Recognition of a helical surface on a DUF1801 protein by a nanobody

A surface that mixes hydrocarbon with charge poses a double problem: a partner must cover the nonpolar atoms while compensating any polar groups it strips of water. The site on this target, a DUF1801 domain-containing protein from Gammaproteobacteria, was of that kind, a largely helical face where methionine, alanine, valine and isoleucine lay among serine and charged residues. All structures and binding effects described here were computed, not measured.

Target sequence: MSNNRINSLLEDIRHQSEERYALVQALREMIASAGDDVTEEVKYGGFLFSSQRDFAGVFSYTRHVSVELSEGARLDDPHNVLEGGGKHRRHIKLQSLADIEQKQVGEYVRAAYRHQS

Starting nanobody: QVQLVESGGGLVQAGGSLRLSCAASGSNAFLRATGWYRQAPGKQRELVAAIASFGMTKYADSVKGRFTISRGNAKNTVYLQMNSLSVEDTAVYYCAASTELVVAPLSNEGIYSYWGQGTQVTVSS

Here is the predicted structure of the unmutated complex.
């Protein structure tokens, strides 16, 4: 069930942009490796990740990909990459695979996972 | 295909350190998820440490703070720095790897398609 929706969304993204497809795939791999209890589903037009609750999502837009952090407002932002002004959610915008390392996305994903555990 | 060769094992006194290396060779030897497993006599093989393509790591509770997994710059080598060794760390250590993208937890043994032959680590008291 979830695999069919995941594969369908991936095919749609790939049709639009091979570059954004590769970026989405790398981010999905990273977030899934954050913990043994991480699950993934398609929701709100993106890939939503949870363990005890939702903590991260990957969303492909026309010109970029975003990693959304469900409680990102509670995270430290030592690299000044968190965007958004809401009460809870923050996101990191990515243009390329290089941004994953340059913006230290893994650090924020680990922190988000730990906050909801 | 890909072949993994471990090195750096041997005999060491308790409290000492060893650095294990795992070198990949063959076509498409760019490693994605990689890890170190160990098996002591009479015990099941267990994950010691793993590292994802983009640096996410996982450690067994018994080695946290003492062991560090890292990747080489060329992405065809993985290392395990083992400090503060005790006799309970005595085991054959295996390198394991995937060369394909796998969206799954690092502790899932099934994601690793390639395995080395193992290197013995013996810690004497």
């Amino acid at each position: 069930m979830s695999n069919n929706r995941i594969n369908s969304l991936l095919e749609d993204i790939r049709h639009q942009s091979e570059e954004r497809y590769a970026l989405v795939q790398a981010l999905r791999e990273m977030i899934a490796s954050a913990g043994d209890d991480v699950t993934e589903e398609v929701k709100y037009g993106g890939f939503l990740f949870s363990s005890q609750r939702d903590f991260a999502g990957v969303f492909s837009y026309t010109r970029h990909v975003s990693v959304e952090l469900s409680e990102g407002a509670r995270l430290d932002d030592p690299h000044n990459v968190l965007e958004g002004g809401g009460k809870h959610r923050r996101h990191i915008k990515l243009q390329s695979l290089a941004d994953i390392e340059q913006k230290q996305v893994g650090e924020y994903v680990r922190a988000a996972y730990r906050h909801q555990s | 295909q890909v072949q993994l060769v471990e090195s750096g094992g041997g005999l060491v006194q308790a409290g000492g350190s060893l650095r294990l290396s795992c070198a990949a060779s063959g076509s498409n030897a760019f490693l994605r998820a990689t890890g170190w497993y160990r098996q002591a006599p009479g015990k099941q093989r267990e994950l010691v440490a793993a590292i994802a393509s983009f640096g996410m790591t996982k450690y067994a509770d018994s080695v946290k703070g003492r062991f560090t997994i890292s990747r080489g710059n060329a992405k065809n080598t993985v290392y395990l720095q083992m400090n503060s060794l005790s006799v309970e760390d005595t085991a054959v250590y295996y390198c394991a790897a995937s060369t394909e993208l796998v969206v799954a937890p690092l502790s899932n043994e099934g994601i690793y398609s390639y395995w080395g032959q193992g290197t013995q680590v013996t810690v004497s008291s």

Residues are numbered sequentially along each chain, without an antibody numbering scheme, and belong to the binder unless assigned to the target. At the start, R32 in CDR1 formed a salt bridge with target E29, and K58 in CDR2 formed another with target D36. Other CDR2 and CDR3 residues supplied packing and hydrogen bonds. Each variant was made from the current lead, initially this design, and compared with it.

The predicted effect of L106Y+S107R, in CDR3, was much weaker binding. L106 had rested against target S33, and S107 had hydrogen-bonded to target D36. The variant could not be placed reliably, perhaps because the larger side chains lacked room, though neither edit could be blamed alone.

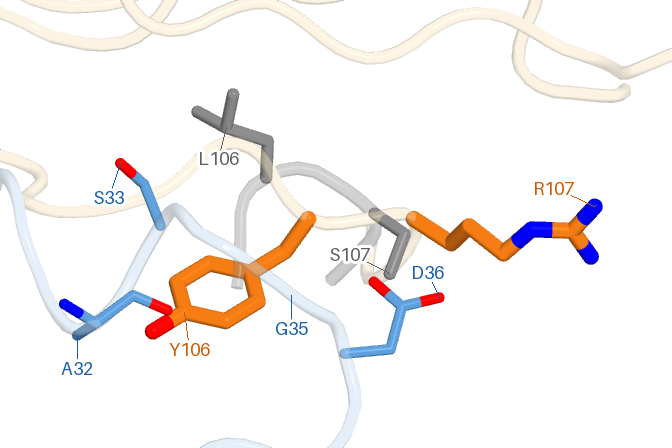
L106Y+S107R overlaid on the earlier pose, with old side chains gray, new ones orange and target A32, S33, G35 and D36 blue. In every panel, a dashed line is a polar contact in that particular model; a bond that most other predictions lack is treated as absent in the text.

Swapping in M56Y, in CDR2, was predicted to leave a far weaker binder. Methionine had lain in a mostly nonpolar patch formed by target M30, S33, A34, V109 and R110. Tyrosine gave no dependable pose, possibly because its hydroxyl would be crowded there or buried without a partner.

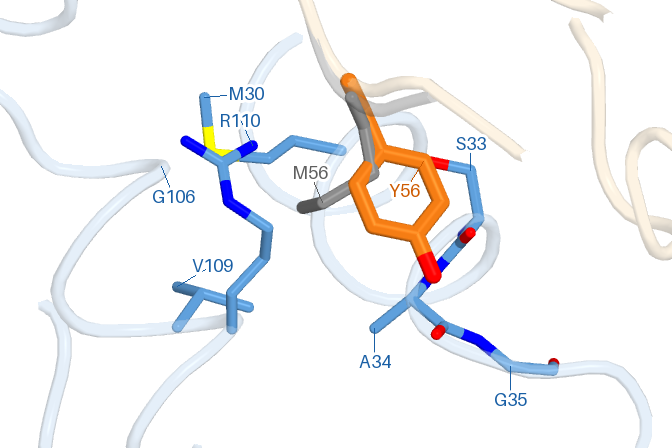
M56Y overlaid on the earlier pose, near target M30, A34, V109 and R110.

The F54T variant's modelled binding fell far below that of the current lead. This CDR2 phenylalanine had covered target A26, M30 and I100, and without it the binding mode became uncertain. Short, polar threonine probably could not span that hydrophobic surface.

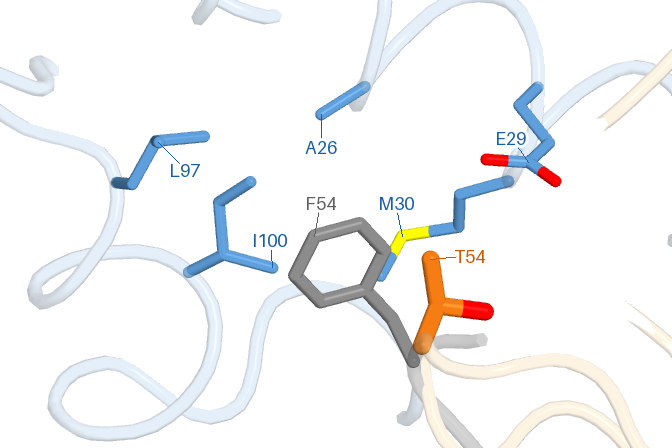
F54T overlaid on the earlier pose, near target A26, M30 and I100.

The expected effect of M56F+S113A was stronger binding, and this variant became the current lead. F56 kept the methionine's partners and also reached target G106, although L106 lost contact with target S33. Position 113, in CDR3, had no steady target contact before or after. A flat ring settling over the glycine was thus a plausible source of the gain, but the edits were not separated.

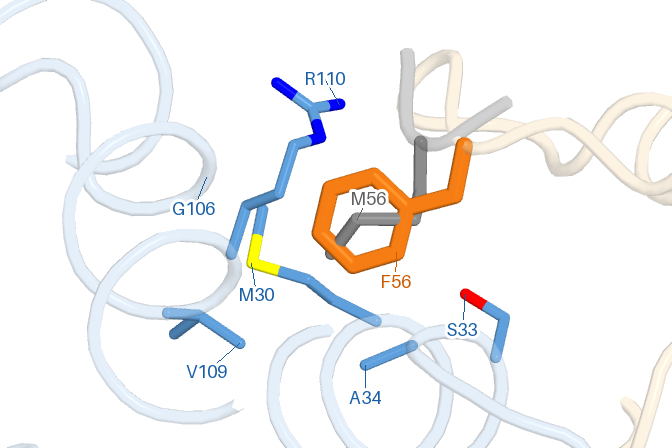
M56F among target M30, S33, A34, G106, V109 and R110.

Introducing A52N, in CDR2, made a much stronger predicted binder, and the edit was carried forward. Alanine had only grazed target S33, whereas the longer asparagine hydrogen-bonded to it, probably satisfying a polar group covered by the interface. Nearby, S53 lost its hydrogen bond to target E29, while that glutamate gained one from the V102 backbone and packing from F54. L106 again met target S33.

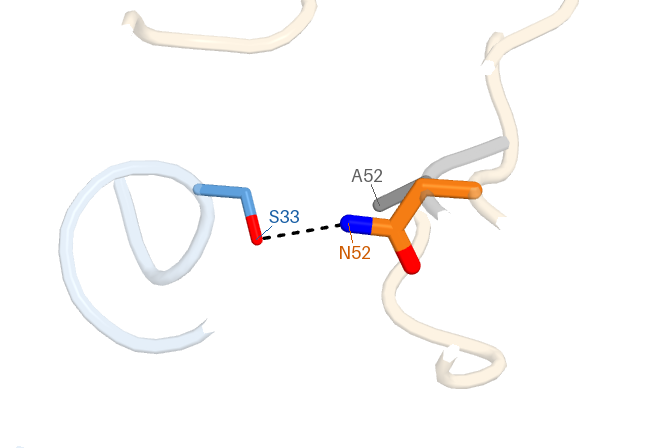
A52N beside target S33.

In predicted binding, F56L+V103I greatly underperformed the current lead. F56 had filled the patch around target M30 and V109, and V103 in CDR3 had leaned on target R28 and E29. No reliable pose emerged, and this pair alone could not show which site had suffered.

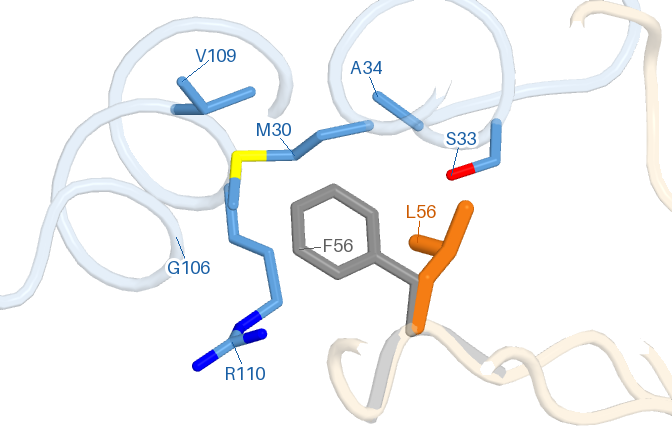
F56L from the paired variant, overlaid on the earlier pose near target M30, G106 and V109.

The computed effect of F56L alone was also much weaker binding. With the ring gone from its place against target M30, G106 and V109, the complex was again poorly defined. This edit was enough to account for the preceding loss, leaving V103I unjudged. Branched leucine presumably lacked the reach of methionine or phenylalanine, despite being hydrophobic.

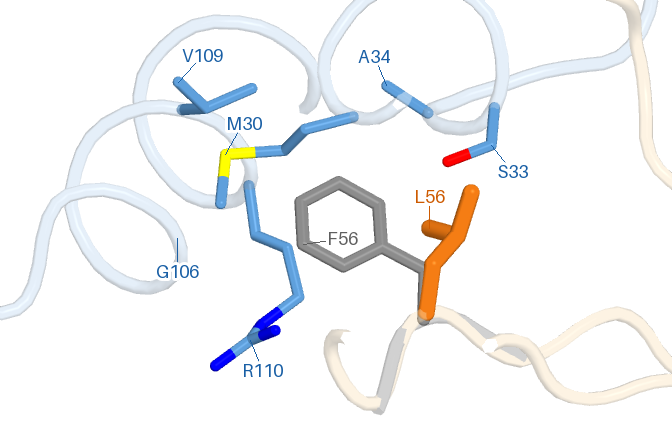
F56L overlaid on the earlier pose, near target M30, A34, G106 and V109.

Swapping in L31I, in CDR1, left a binder predicted to be about equally good, and the edit was not kept. Neither isomer touched the target steadily. Contacts of F54 with target A26, and of V102 and V103 with target E29, lapsed without evident cost.

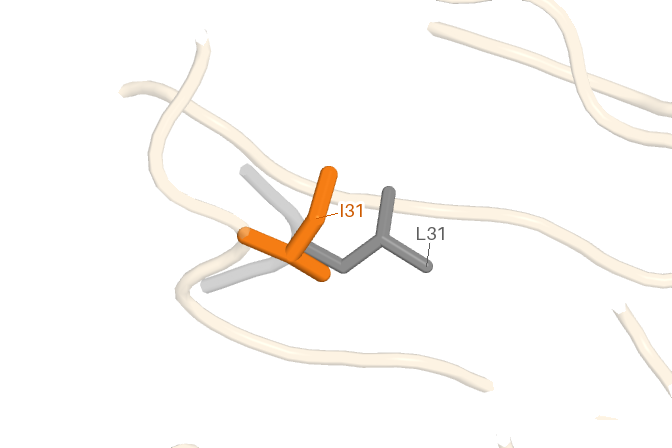
L31I, with no target residue close enough to draw.

The N52M+V102A variant's computed binding lagged far behind the current lead's. N52 had hydrogen-bonded to target S33, and the backbone of V102, in CDR3, to target E29. The variant had no trustworthy pose. Since alanine retains the backbone groups while methionine lacks the side-chain amide, N52M was the likelier cause, though it was not isolated.

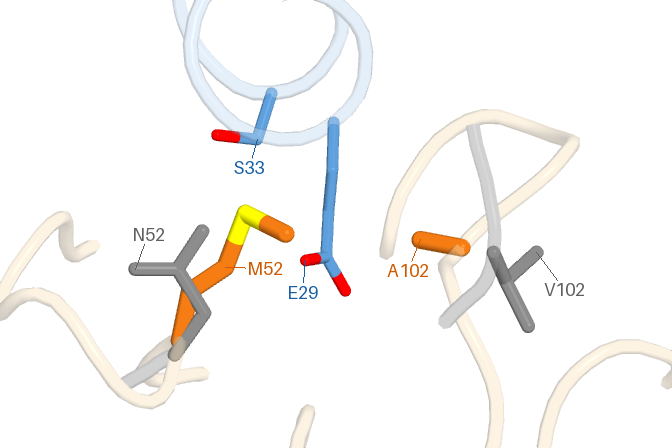
N52M+V102A overlaid on the earlier pose, near target E29 and S33.

The predicted effect of F56W was a large weakening of binding. Tryptophan met the same target residues as phenylalanine, while L106 lost touch with target S33. These contacts hardly explained so large a decline, although the bulkier indole may have strained the fit.

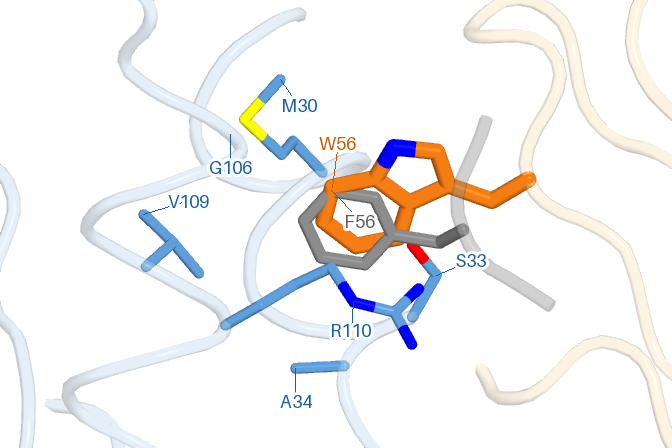
F56W among target M30, S33, A34, G106, V109 and R110.

Substituting V103K was expected to leave a far weaker binder. Valine had nestled against target R28 and E29, whereas lysine yielded no settled arrangement. A positive charge might seem suited to the glutamate, but it would also approach the arginine and replace a compact nonpolar contact.

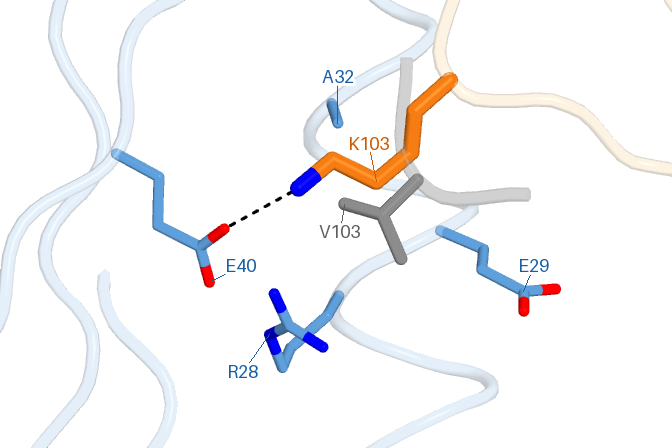
V103K overlaid on the earlier pose, near target R28, E29, A32 and E40.

The S53I variant outperformed the current lead in modelled binding and replaced it. This CDR2 serine had already lost its hydrogen bond to target E29, and isoleucine made no steady target contact either. The contacts did not explain the gain; a branched side chain may have helped to shape the loop.

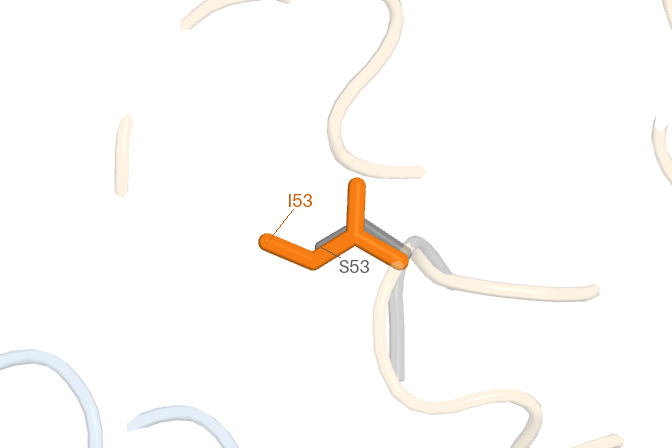
S53I, with no target residue close enough to draw.

With G55A, in CDR2, binding was predicted to be neither stronger nor weaker, and glycine was retained. Both residues only brushed target R110, so the added methyl group apparently had little to engage or obstruct.

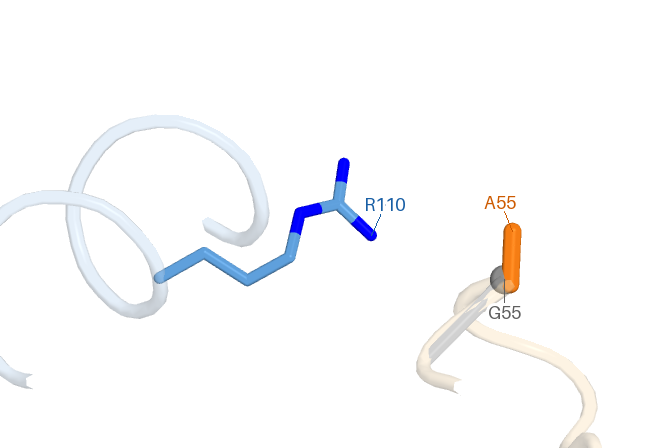
G55A beside target R110.

Swapping in R32K+F54V gave a much weaker predicted binder. R32 had paired with target E29, and F54 had covered target A26, E29, M30 and I100. The variant could not be positioned with confidence. Loss of the ring echoed F54T, but lysine's shorter reach and different hydrogen-bonding geometry may also have mattered.

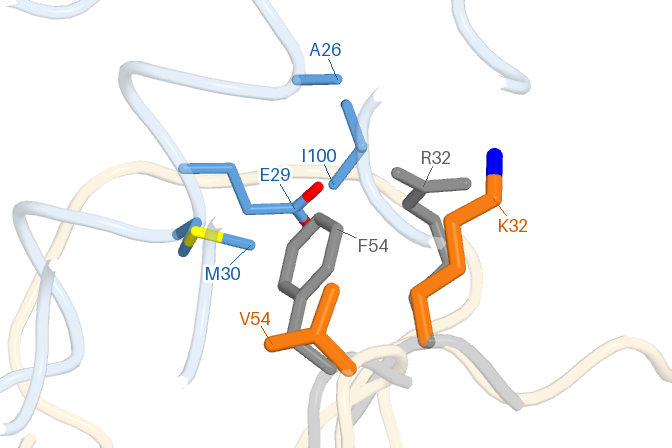
R32K+F54V overlaid on the earlier pose, near target A26, E29, M30 and I100.

The G55L variant's computed binding paralleled that of the current lead, which stayed in place. Leucine, like glycine, scarcely reached target R110, suggesting that extra bulk here pointed away from the interface.

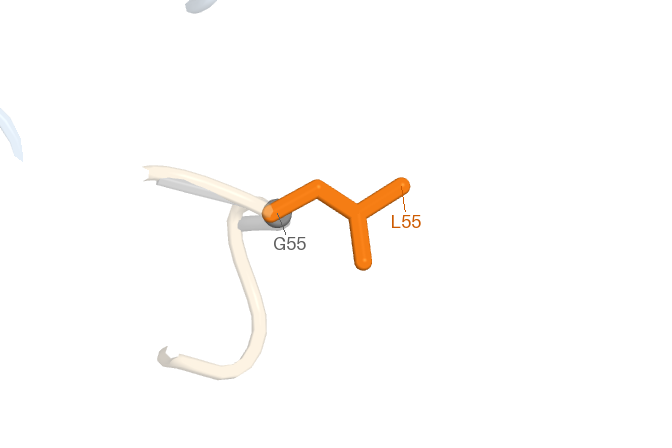
G55L, with no target residue close enough to draw.

The expected effect of T34A+E109P was little change in binding, and neither edit was kept. These positions, in CDR1 and CDR3 respectively, had no lasting contact with the target before or after, consistent with their tolerance.

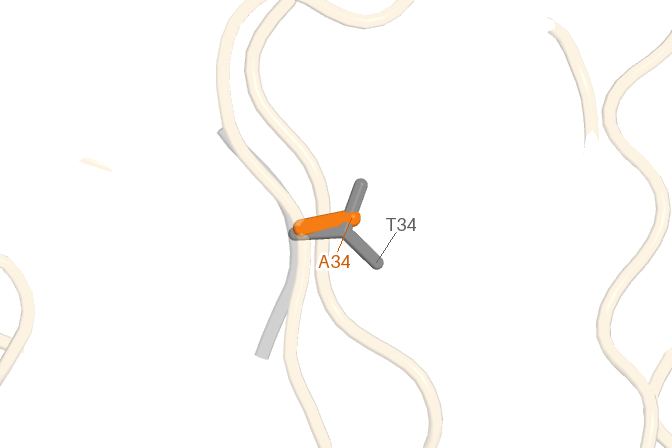
T34A, with no target residue close enough to draw.

Introducing F54W+G55L left a binder of about equal predicted strength, so the current lead stood. W54 kept the phenylalanine's partners and added a hydrogen bond to target E29, while L55 just skimmed target R110. As G55L alone had been neutral, position 54 appeared to accept the larger ring. The new bond may only have repaid the cost of displacing water.

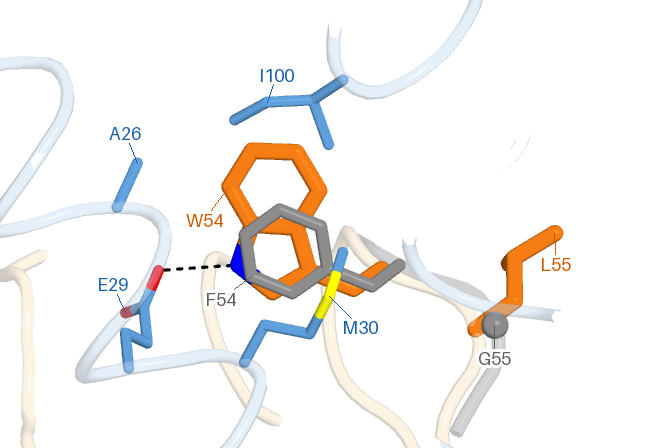
F54W+G55L near target A26, E29, M30 and I100.

The best design overall carried A52N+S53I+M56F+S113A. Its interface was modelled with confidence, and its predicted binding was far stronger than that of the start.

Final nanobody: QVQLVESGGGLVQAGGSLRLSCAASGSNAFLRATGWYRQAPGKQRELVAAINIFGFTKYADSVKGRFTISRGNAKNTVYLQMNSLSVEDTAVYYCAASTELVVAPLSNEGIYAYWGQGTQVTVSS

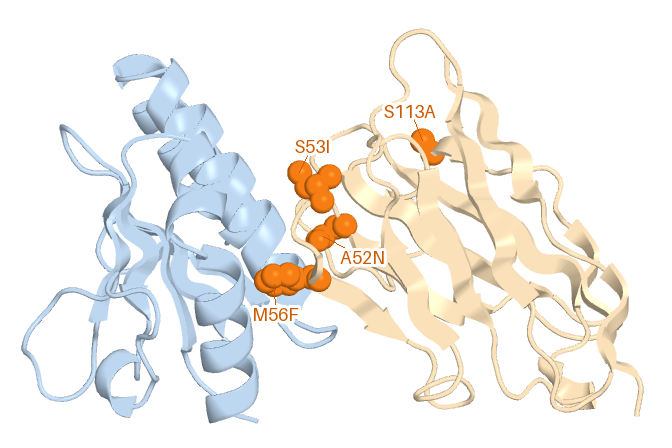
The final complex, with the target pale blue, the binder pale orange and side chains that differ from the start as orange spheres.

For this target, the predictions favored an aromatic core in CDR2: phenylalanine or tryptophan at 54, over target A26, M30 and I100, and phenylalanine at 56, against target M30, G106 and V109. Around that core they favored asparagine at 52 to hydrogen-bond with target S33 and, for less evident reasons, isoleucine at 53. The best design also retained R32 opposite target E29, K58 and S107 opposite target D36, and nonpolar packing from L101, V103, P105 and L106.

The predictions argued against tyrosine, leucine or tryptophan at 56, a small side chain at 54 and lysine at 103. On the evidence of paired edits only, they also disfavored methionine at 52 and added bulk at 106 and 107. Position 55 tolerated changes in size, whereas its neighbor at 56 appeared to need a close match in both shape and polarity.